The target is a type II toxin-antitoxin system RelE/ParE family toxin from Aquiflexum.

Target sequence: MKFHVFWTKEAEVSLGEIILYLEKEWSEKEIVNFLDRIEKVIALIKMSPELFPLSPTKGVRKAVIKKHSSLYYKIDKNQIIILSIRSNSKGPKNFPY

Starting binder, our first reference: NKIIKEKEPKLDEFAKELKEYVKKGEFKEAKKELAKYYVKQTKGLNPIIRYKLLQVYKRKFRELLIEYAGLSKKEAQKELMEFVEEVRKLQ

Predicted starting complex, target first:
Amino acid sequence: MKFHVFWTKEAEVSLGEIILYLEKEWSEKEIVNFLDRIEKVIALIKMSPELFPLSPTKGVRKAVIKKHSSLYYKIDKNQIIILSIRSNSKGPKNFPY
Amino acid sequence: NKIIKEKEPKLDEFAKELKEYVKKGEFKEAKKELAKYYVKQTKGLNPIIRYKLLQVYKRKFRELLIEYAGLSKKEAQKELMEFVEEVRKLQ
């Protein structure tokens, strides 16, 4: 089955907020490396959509990007829907998932 | 990256027009036109690709500012920050 990736507005906003935060201390190269890790995780999800465990939120799965960063997604038919990106570097109370 | 490779020649062509604004010292107009073009060219792309393309656009604009307007690295950086602000206004 061929899966397509869809980014929700919330996912785009949350990633944008992380990038703005990282730009305070990180180089462009370091930020690109982080984004490449996200792309690799999404590629794994496309190959095996149920690879990563369910979160406490019904139907939502959590893929750890790095020790303190996670990608939240759900599966809807042939779509992988990216819901949010969370990083504890911004503080834990900034993210709902 | 295939999408970035497809978009770079389009930016290089647009840069010919942008260069004329830069040579005349019309930096405010240059930033606005480049921001409009960036948003148009990145419409519908995922946010990771949009970020990577934004860096490509920033590098091209920096090159033009230094080469054709004689800006210092610090002066060019100020114009780049304002370009990013223009992009933010349009999104």
């Amino acid at each position: 089955m061929k899966f397509h990736v869809f980014w929700t507005k919330e996912a785009e906003v949350s990633l944008g907020e992380i990038i703005l935060y990282l730009e305070k201390e990180w180089s462009e190269k370091e930020i690109v490396n982080f984004l490449d890790r996200i792309e690799k995780v999404i590629a794994l999800i496309k190959m095996s959509p149920e690879l990563f465990p369910l979160s406490p939120t019904k139907g939502v799965r959590k893929a750890v990007i790095k020790k303190h960063s996670s990608l939240y997604y759900k599966i809807d038919k042939n779509q992988i829907i990216i819901l949010s990106i969370r990083s504890n570097s911004k503080g834990p109370k900034n993210f709902p998932y | 990256n295939k999408i970035i490779k497809e978009k770079e020649p389009k930016l290089d062509e647009f840069a010919k027009e942008l260069k004329e604004y830069v040579k005349k010292g019309e930096f405010k107009e240059a930033k606005k036109e480049l921001a409009k073009y960036y948003v148009k060219q990145t419409k519908g792309l995922n946010p990771i690709i949009r970020y990577k393309l934004l860096q490509v656009y920033k590098r091209k604009f920096r090159e033009l500012l230094i080469e054709y307007a004689g800006l210092s690295k610090k002066e060019a950086q100020k114009e780049l920050m304002e370009f990013v602000e223009e992009v933010r206004k349009l999104q």

Everything I say about structure or binding comes from computer prediction; none of it was measured, so treat each effect as a reasonable guess.

## N46→D

We began in the loop just ahead of the binder's helix 3. The first mutant carried one substitution, N46→D. In the reference, N46 made only slight contact with the target's W7, a strand residue.

The substitution was predicted to be helpful, and this mutant became the new reference. D46 now formed a hydrogen bond to W7. Asparagine and aspartate are nearly the same size, so the likely difference was the negative charge that came with the new side chain.

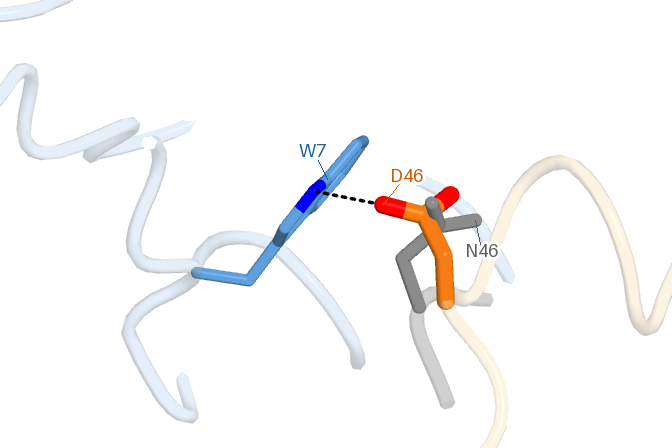
N46→D beside the target's W7, with the old side chain gray, the new one orange and the target residue blue. These views use one predicted model apiece and draw its polar contacts as dashes; the text follows the consensus of the predictions, so the two can differ.

## M81→R

Next we moved to helix 4 of the binder, where M81 lay against two target residues, E23 and K24. The substitution was M81→R, a flexible nonpolar side chain exchanged for a long, positively charged one.

This mutant was expected to have reduced affinity, and the reference stayed as it was. R81 held no lasting contact with the target, even with the acidic E23 nearby. The loss of methionine's nonpolar packing probably explains the decline.

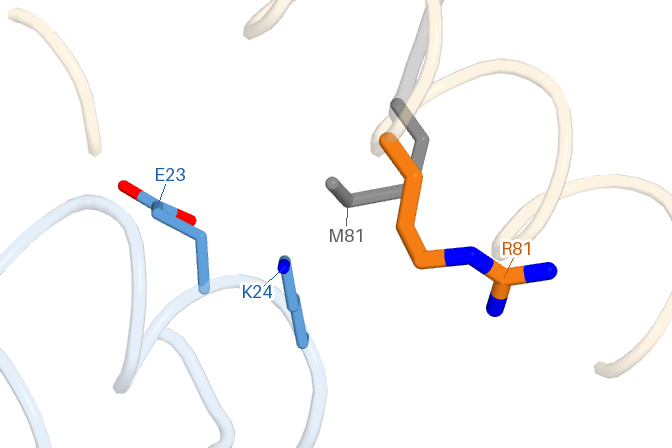
M81→R on helix 4, shown with the target's E23 and K24.

## R50→N

Back on helix 3, R50 formed a salt bridge with E12 of the target. The substitution R50→N took away the positive charge and shortened the side chain.

The change was computed to be harmless, roughly level with the reference, which we kept. N50 made no lasting contact, so the salt bridge was gone. The inference is that this particular charge pair contributed little to predicted affinity.

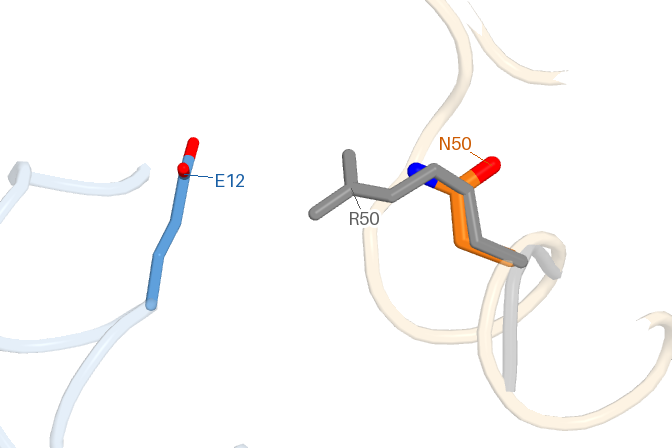
R50→N on helix 3, facing the target's E12.

## D46→E

This mutant returned to the loop. D46, now part of the reference, hydrogen-bonded to the target's W7. The substitution D46→E kept the negative charge but lengthened the side chain.

Predicted binding hardly moved, and the reference was retained. E46 lost the bond to W7, while elsewhere the side chain of Q77, on helix 4, gained a hydrogen bond to the backbone of the target's E23. That new bond may have compensated, but the simpler reading is that an acidic side chain suited position 46 with or without the W7 bond.

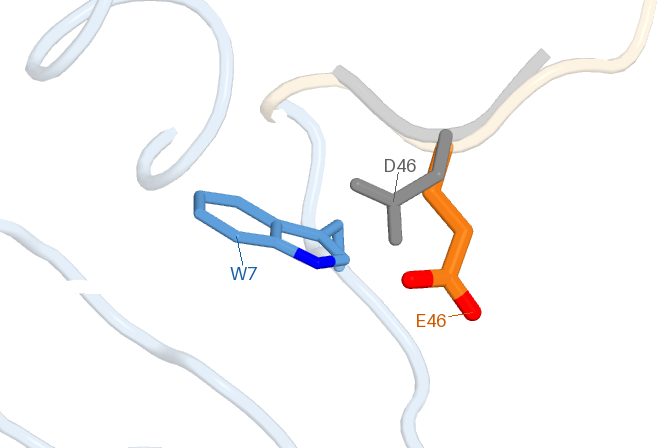
D46→E in the loop before helix 3, near the target's W7.

## R88→N

R88 sits towards the end of helix 4, where it rested against L20 of the target. The substitution was R88→N, which removed both length and charge.

It was predicted to be neutral, so the reference did not change. N88 kept only a faint touch on L20. Arginine's contact here was with a nonpolar residue, so its charge had no partner to lose, which may be why the shorter side chain was tolerated.

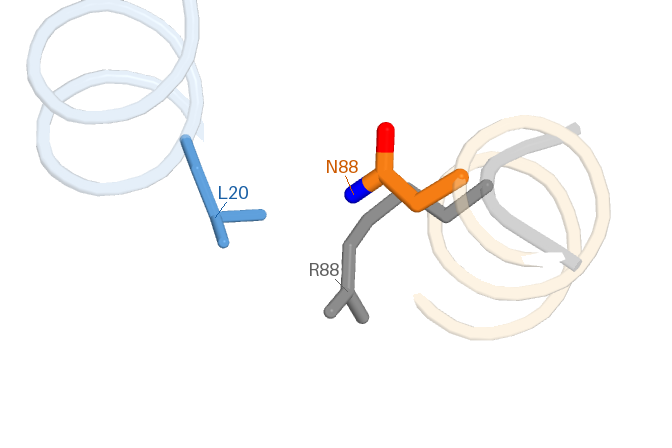
R88→N on helix 4, next to the target's L20.

## Y51→F

Y51 lies on helix 3, against a largely nonpolar patch of the target: L15, G16, I19 and L35. The substitution Y51→F removed a single hydroxyl group and kept the ring.

The complex was predicted to be about as stable as before, and the reference stood. F51 touched the same four residues, and R88 picked up a salt bridge with the target's E17. The hydroxyl was apparently dispensable, as we might expect against nonpolar neighbors.

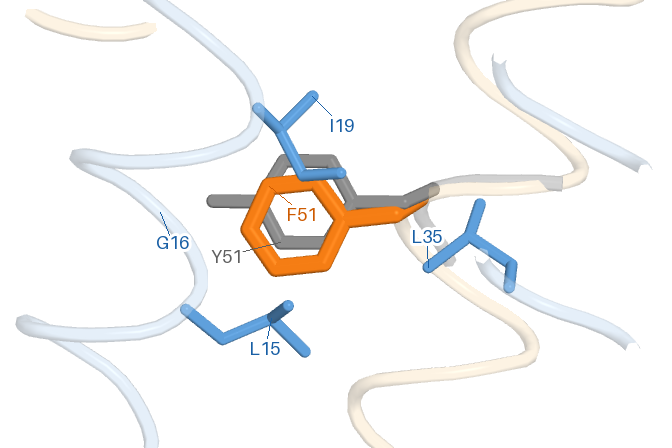
Y51→F over the target's L15, G16, I19 and L35.

## K52→R

One residue along, K52 paired with two target acids, D36 and E39, and also lay against L35 and D36. The substitution K52→R exchanged one positively charged side chain for another.

Neither gain nor loss was expected, and we carried the same reference forward. R52 kept both salt bridges and its contact with L35. Around it, R59 gained a salt bridge with E28, while D46 lost its bond to W7, I48 its contact with E39, and Q55 its contact with V32. Preserving the positive charge is the likeliest reason the mutant held level.

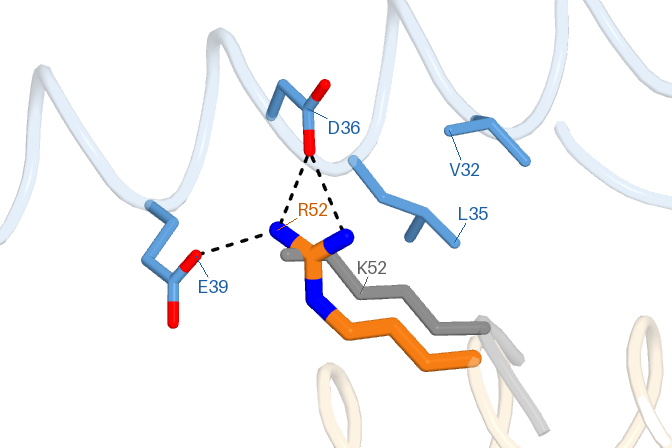
K52→R on helix 3, near the target's V32, L35, D36 and E39.

## Q55→L

Q55, also on helix 3, hydrogen-bonded to the target's E23 and lay against E28, I31 and V32. The substitution Q55→L offered a side chain of similar size but without polarity.

This one was predicted to be strongly destabilizing, and the reference remained in place. L55 still met E28 and I31, but the hydrogen bond to E23 and the contact with V32 disappeared. K58 also lost its salt bridge and packing with E28, along with its packing against E23, while R59 gained a salt bridge with E28. A nonpolar side chain probably fitted poorly beside these acids.

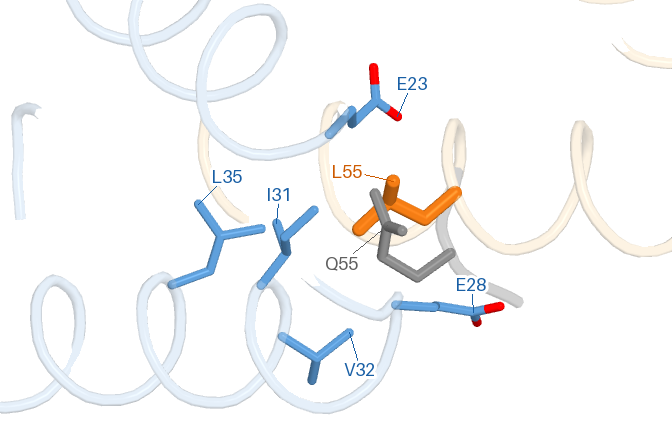
Q55→L on helix 3, among target residues including E23, E28, I31 and V32.

## E29→K

E29 is on helix 2 and had no lasting contact with the target. The substitution E29→K reversed its charge.

The mutant was computed to be equivalent to the reference, which we left alone. K29 made no lasting contact either. Distance from the interface is the natural explanation.

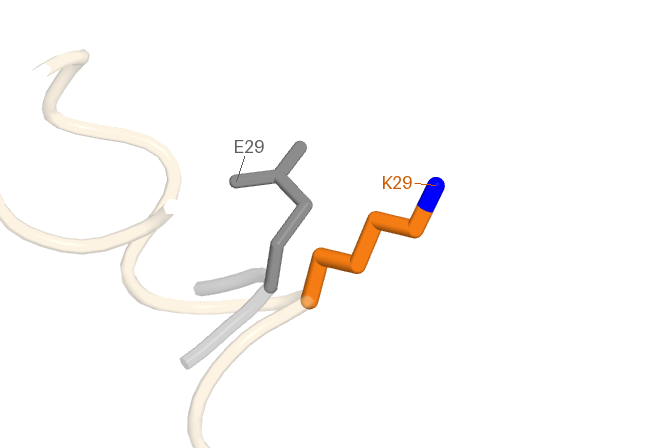
E29→K on helix 2, with no target residue close enough to draw.

## L54→K

On helix 3, L54 brushed against the target's E23 without doing much more. The substitution L54→K replaced a nonpolar side chain with a positively charged one.

It was expected to enhance affinity, and this mutant became the new reference, carrying both D46 and K54. K54 formed a salt bridge with E23. Opposite charges attract, so a basic residue facing that acid likely accounts for the predicted gain.

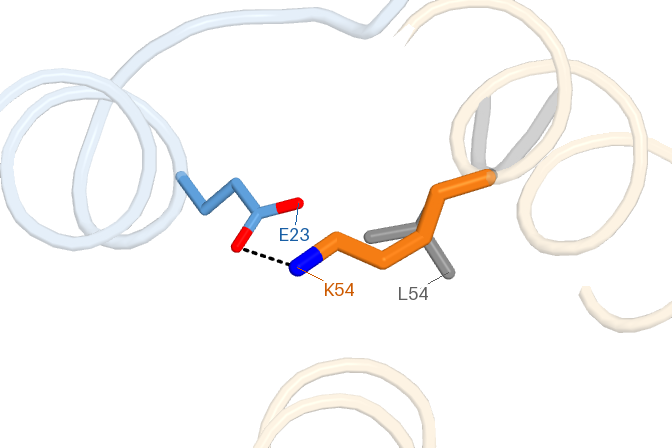
L54→K on helix 3, reaching towards the target's E23.

## V56→I

V56 lies on helix 3 but had no lasting contact with the target. The substitution V56→I added a little nonpolar bulk.

Its predicted effect was negligible, and the reference was unchanged. I56 stayed out of contact too. This was a small change of similar character, away from the target, so a quiet result is unsurprising.

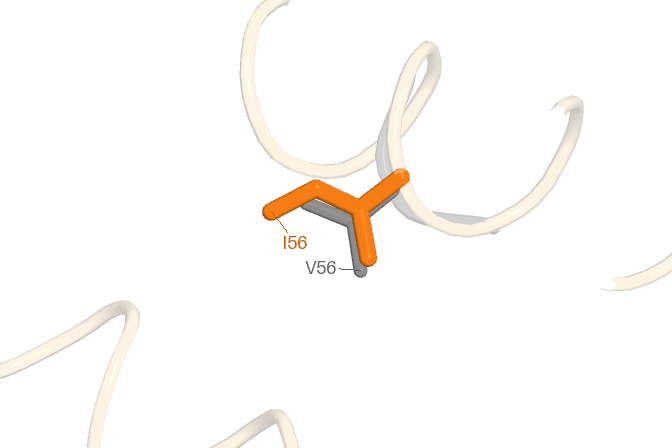
V56→I on helix 3, with no target residue close enough to draw.

## D46→L

We returned to the loop a third time. In the reference, D46 hydrogen-bonded to the target's W7. The substitution D46→L removed the charge and put a nonpolar side chain there.

The result was computed to be highly unfavorable, so D46 stayed in the reference. L46 actually lay against both W7 and E12, more surface than D46 had touched, while K52 lost its packing against D36. Loss of the acidic, polar character is the probable cause, given that D46→E had been tolerated.

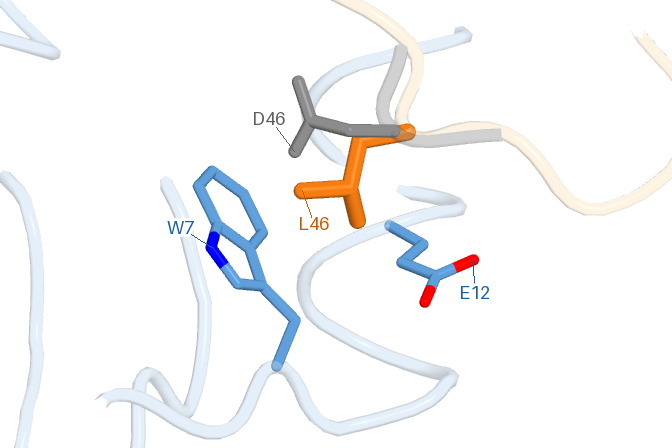
D46→L near the target's W7 and E12, with the old binder laid onto the new pose.

## Y51→V

Y51 was still lying against the target's L15, G16, I19 and L35. The substitution Y51→V kept a nonpolar side chain but made it much smaller.

This mutant was predicted to destabilize the complex, and we held on to the reference. V51 reached I19 and L35 but no longer L15 or G16. Elsewhere D46 lost its bond to W7, K52 its packing on D36, and K58 its packing on E28, though R59 gained a salt bridge with E28. Valine was probably too small to fill the space.

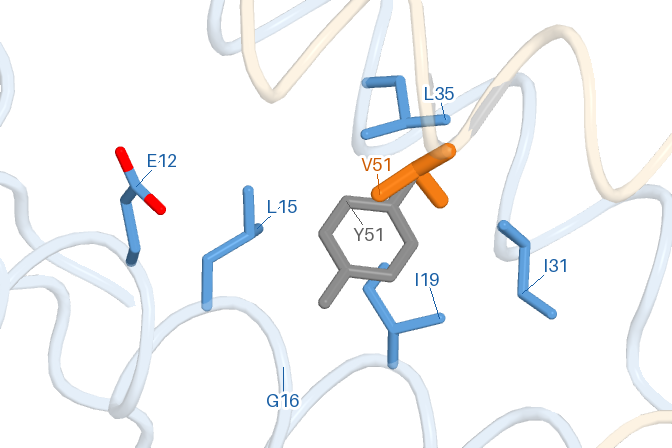
Y51→V on helix 3, near target residues including L15, G16, I19 and L35.

## R59→L

R59, further along helix 3, lay against the target's E28. The substitution R59→L gave up the positive charge.

Predicted affinity stayed about level, and so did our choice of reference. L59 made only marginal contact with E28. The charge at position 59 seems to have mattered little, perhaps because other basic residues, K58 and R62, already paired with the same acid.

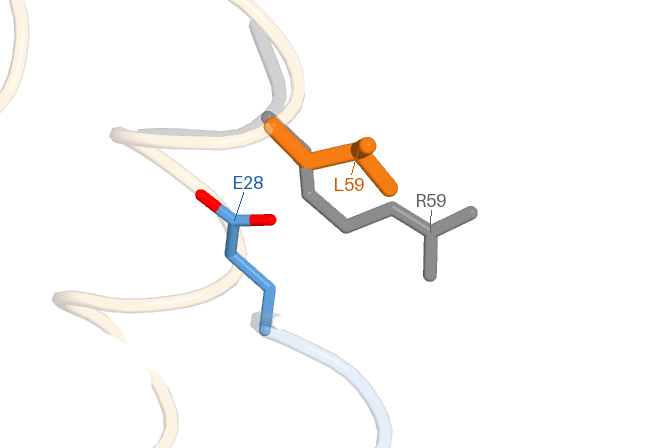
R59→L on helix 3, beside the target's E28.

## R62→Q

R62, near the far end of the interface on helix 3, formed a salt bridge with the target's E28. The substitution R62→Q kept a polar side chain but removed its charge.

A large loss of affinity was expected, and the reference kept R62. Q62 had no lasting contact, and the whole binder shifted on the target. Y51 moved away from L15 and G16 and onto I31, P47 gained contact with L15, and D46 exchanged its hydrogen bond to W7 for packing against it. The missing positive charge is a plausible trigger, although the shift makes the cause harder to isolate.

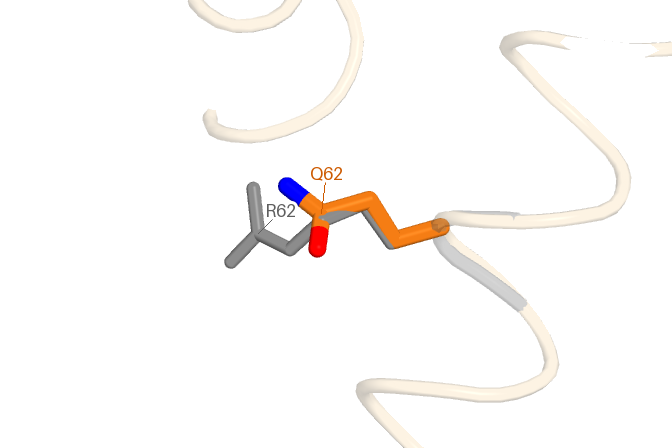
R62→Q on helix 3, with the old binder laid onto the new pose and no target residue close enough to draw.

## Y51→L

Position 51 came up once more, with tyrosine against L15, G16, I19 and L35. The substitution Y51→L removed the ring but left a larger nonpolar side chain than valine.

It was predicted to be harmless, and the reference carried on with Y51. L51 kept L15, I19 and L35, losing only G16. Nonpolar bulk, more than aromaticity, appears to be what this position required.

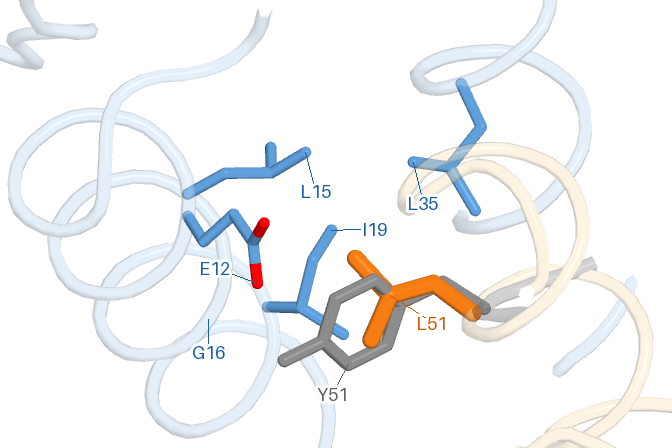
Y51→L on helix 3, near target residues including L15, G16, I19 and L35.

## P47→T

P47 opens helix 3 and lay against the target's W7 and E12. The substitution P47→T brought in a small polar side chain.

The change was computed to be unfavorable, and P47 stayed in the reference. Yet T47 kept both contacts and added a hydrogen bond to E12, while neighboring D46 lost its bond to W7. That loss had also appeared in mutants that held level, so the contacts do not really explain this result.

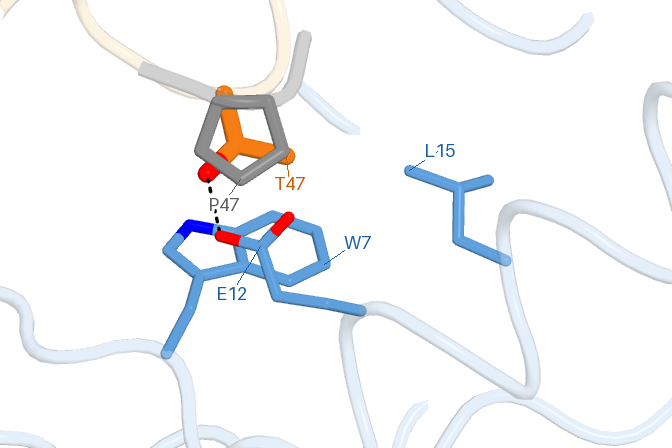
P47→T at the start of helix 3, near the target's W7, E12 and L15.

## K58→R

Finally, K58 on helix 3 formed salt bridges with the target's E23 and E28 and packed against E28. The substitution K58→R kept the positive charge on a larger side chain.

Binding was predicted to be essentially unaffected, so the reference stood. R58 kept the salt bridge with E28 and packed against both acids; its side chain also hydrogen-bonded to the backbone of E23, in place of the salt bridge there. K54 gained packing against E23. Conserved charge probably explains the tolerance.

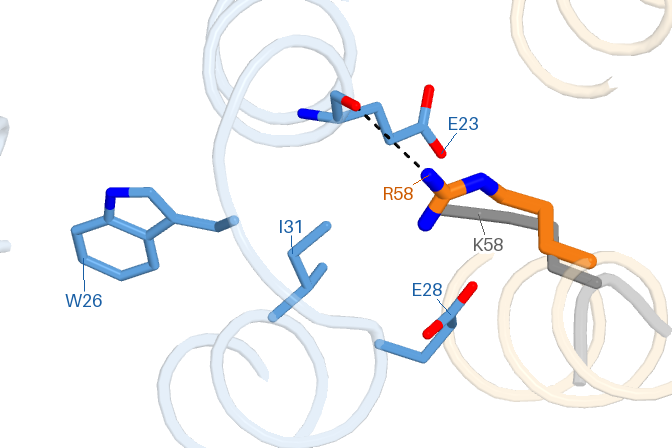
K58→R on helix 3, near target residues including E23, E28 and I31.

## Where the design ended up

The best design overall was the reference carrying N46→D and L54→K, predicted to bind better than the starting binder.

Final binder sequence: NKIIKEKEPKLDEFAKELKEYVKKGEFKEAKKELAKYYVKQTKGLDPIIRYKLKQVYKRKFRELLIEYAGLSKKEAQKELMEFVEEVRKLQ

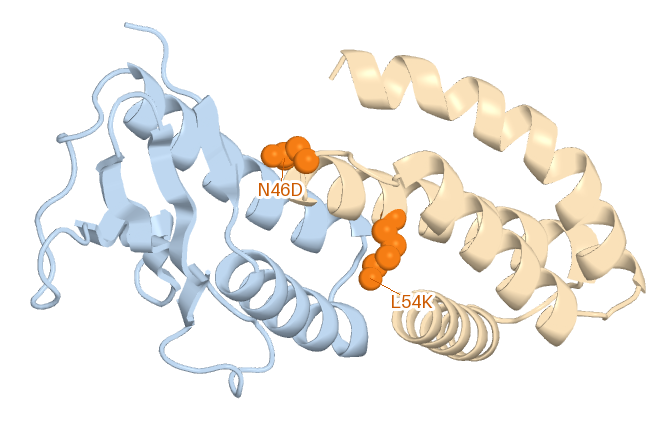
The whole final complex, target pale blue and binder pale orange, with the side chains that differ from the start as orange spheres.

## What this target wants from a binder

The predictions favor a helix 3 that sets nonpolar bulk against one part of the target and positive charge against its acids.

At position 51, facing L15, I19 and L35, they favor a large nonpolar or aromatic side chain: tyrosine, phenylalanine and leucine were about equal, and valine fell short. Position 81, by E23 and K24, favored methionine over arginine.

For the acids, a basic residue at 54 was favored opposite E23, and one at 62 opposite E28, though the shifted pose leaves some doubt about the latter. Positions 52 and 58 accepted either lysine or arginine; removing their charge was never tried. Not every basic residue counted equally, since R50 and R59 could each be replaced singly with little predicted cost.

Position 55 favored polar glutamine over leucine near E23 and E28. At position 46, near W7, an acid was favored: aspartate and glutamate were comparable, asparagine was weaker and leucine much worse. Proline was favored over threonine at 47, for reasons the contacts leave open.

What to avoid, then, is nonpolar side chains at 46 and 55, too small a side chain at 51, and loss of charge at 62. And count contacts with caution: some mutants lost them at no predicted cost, while others kept or gained them and still fared worse.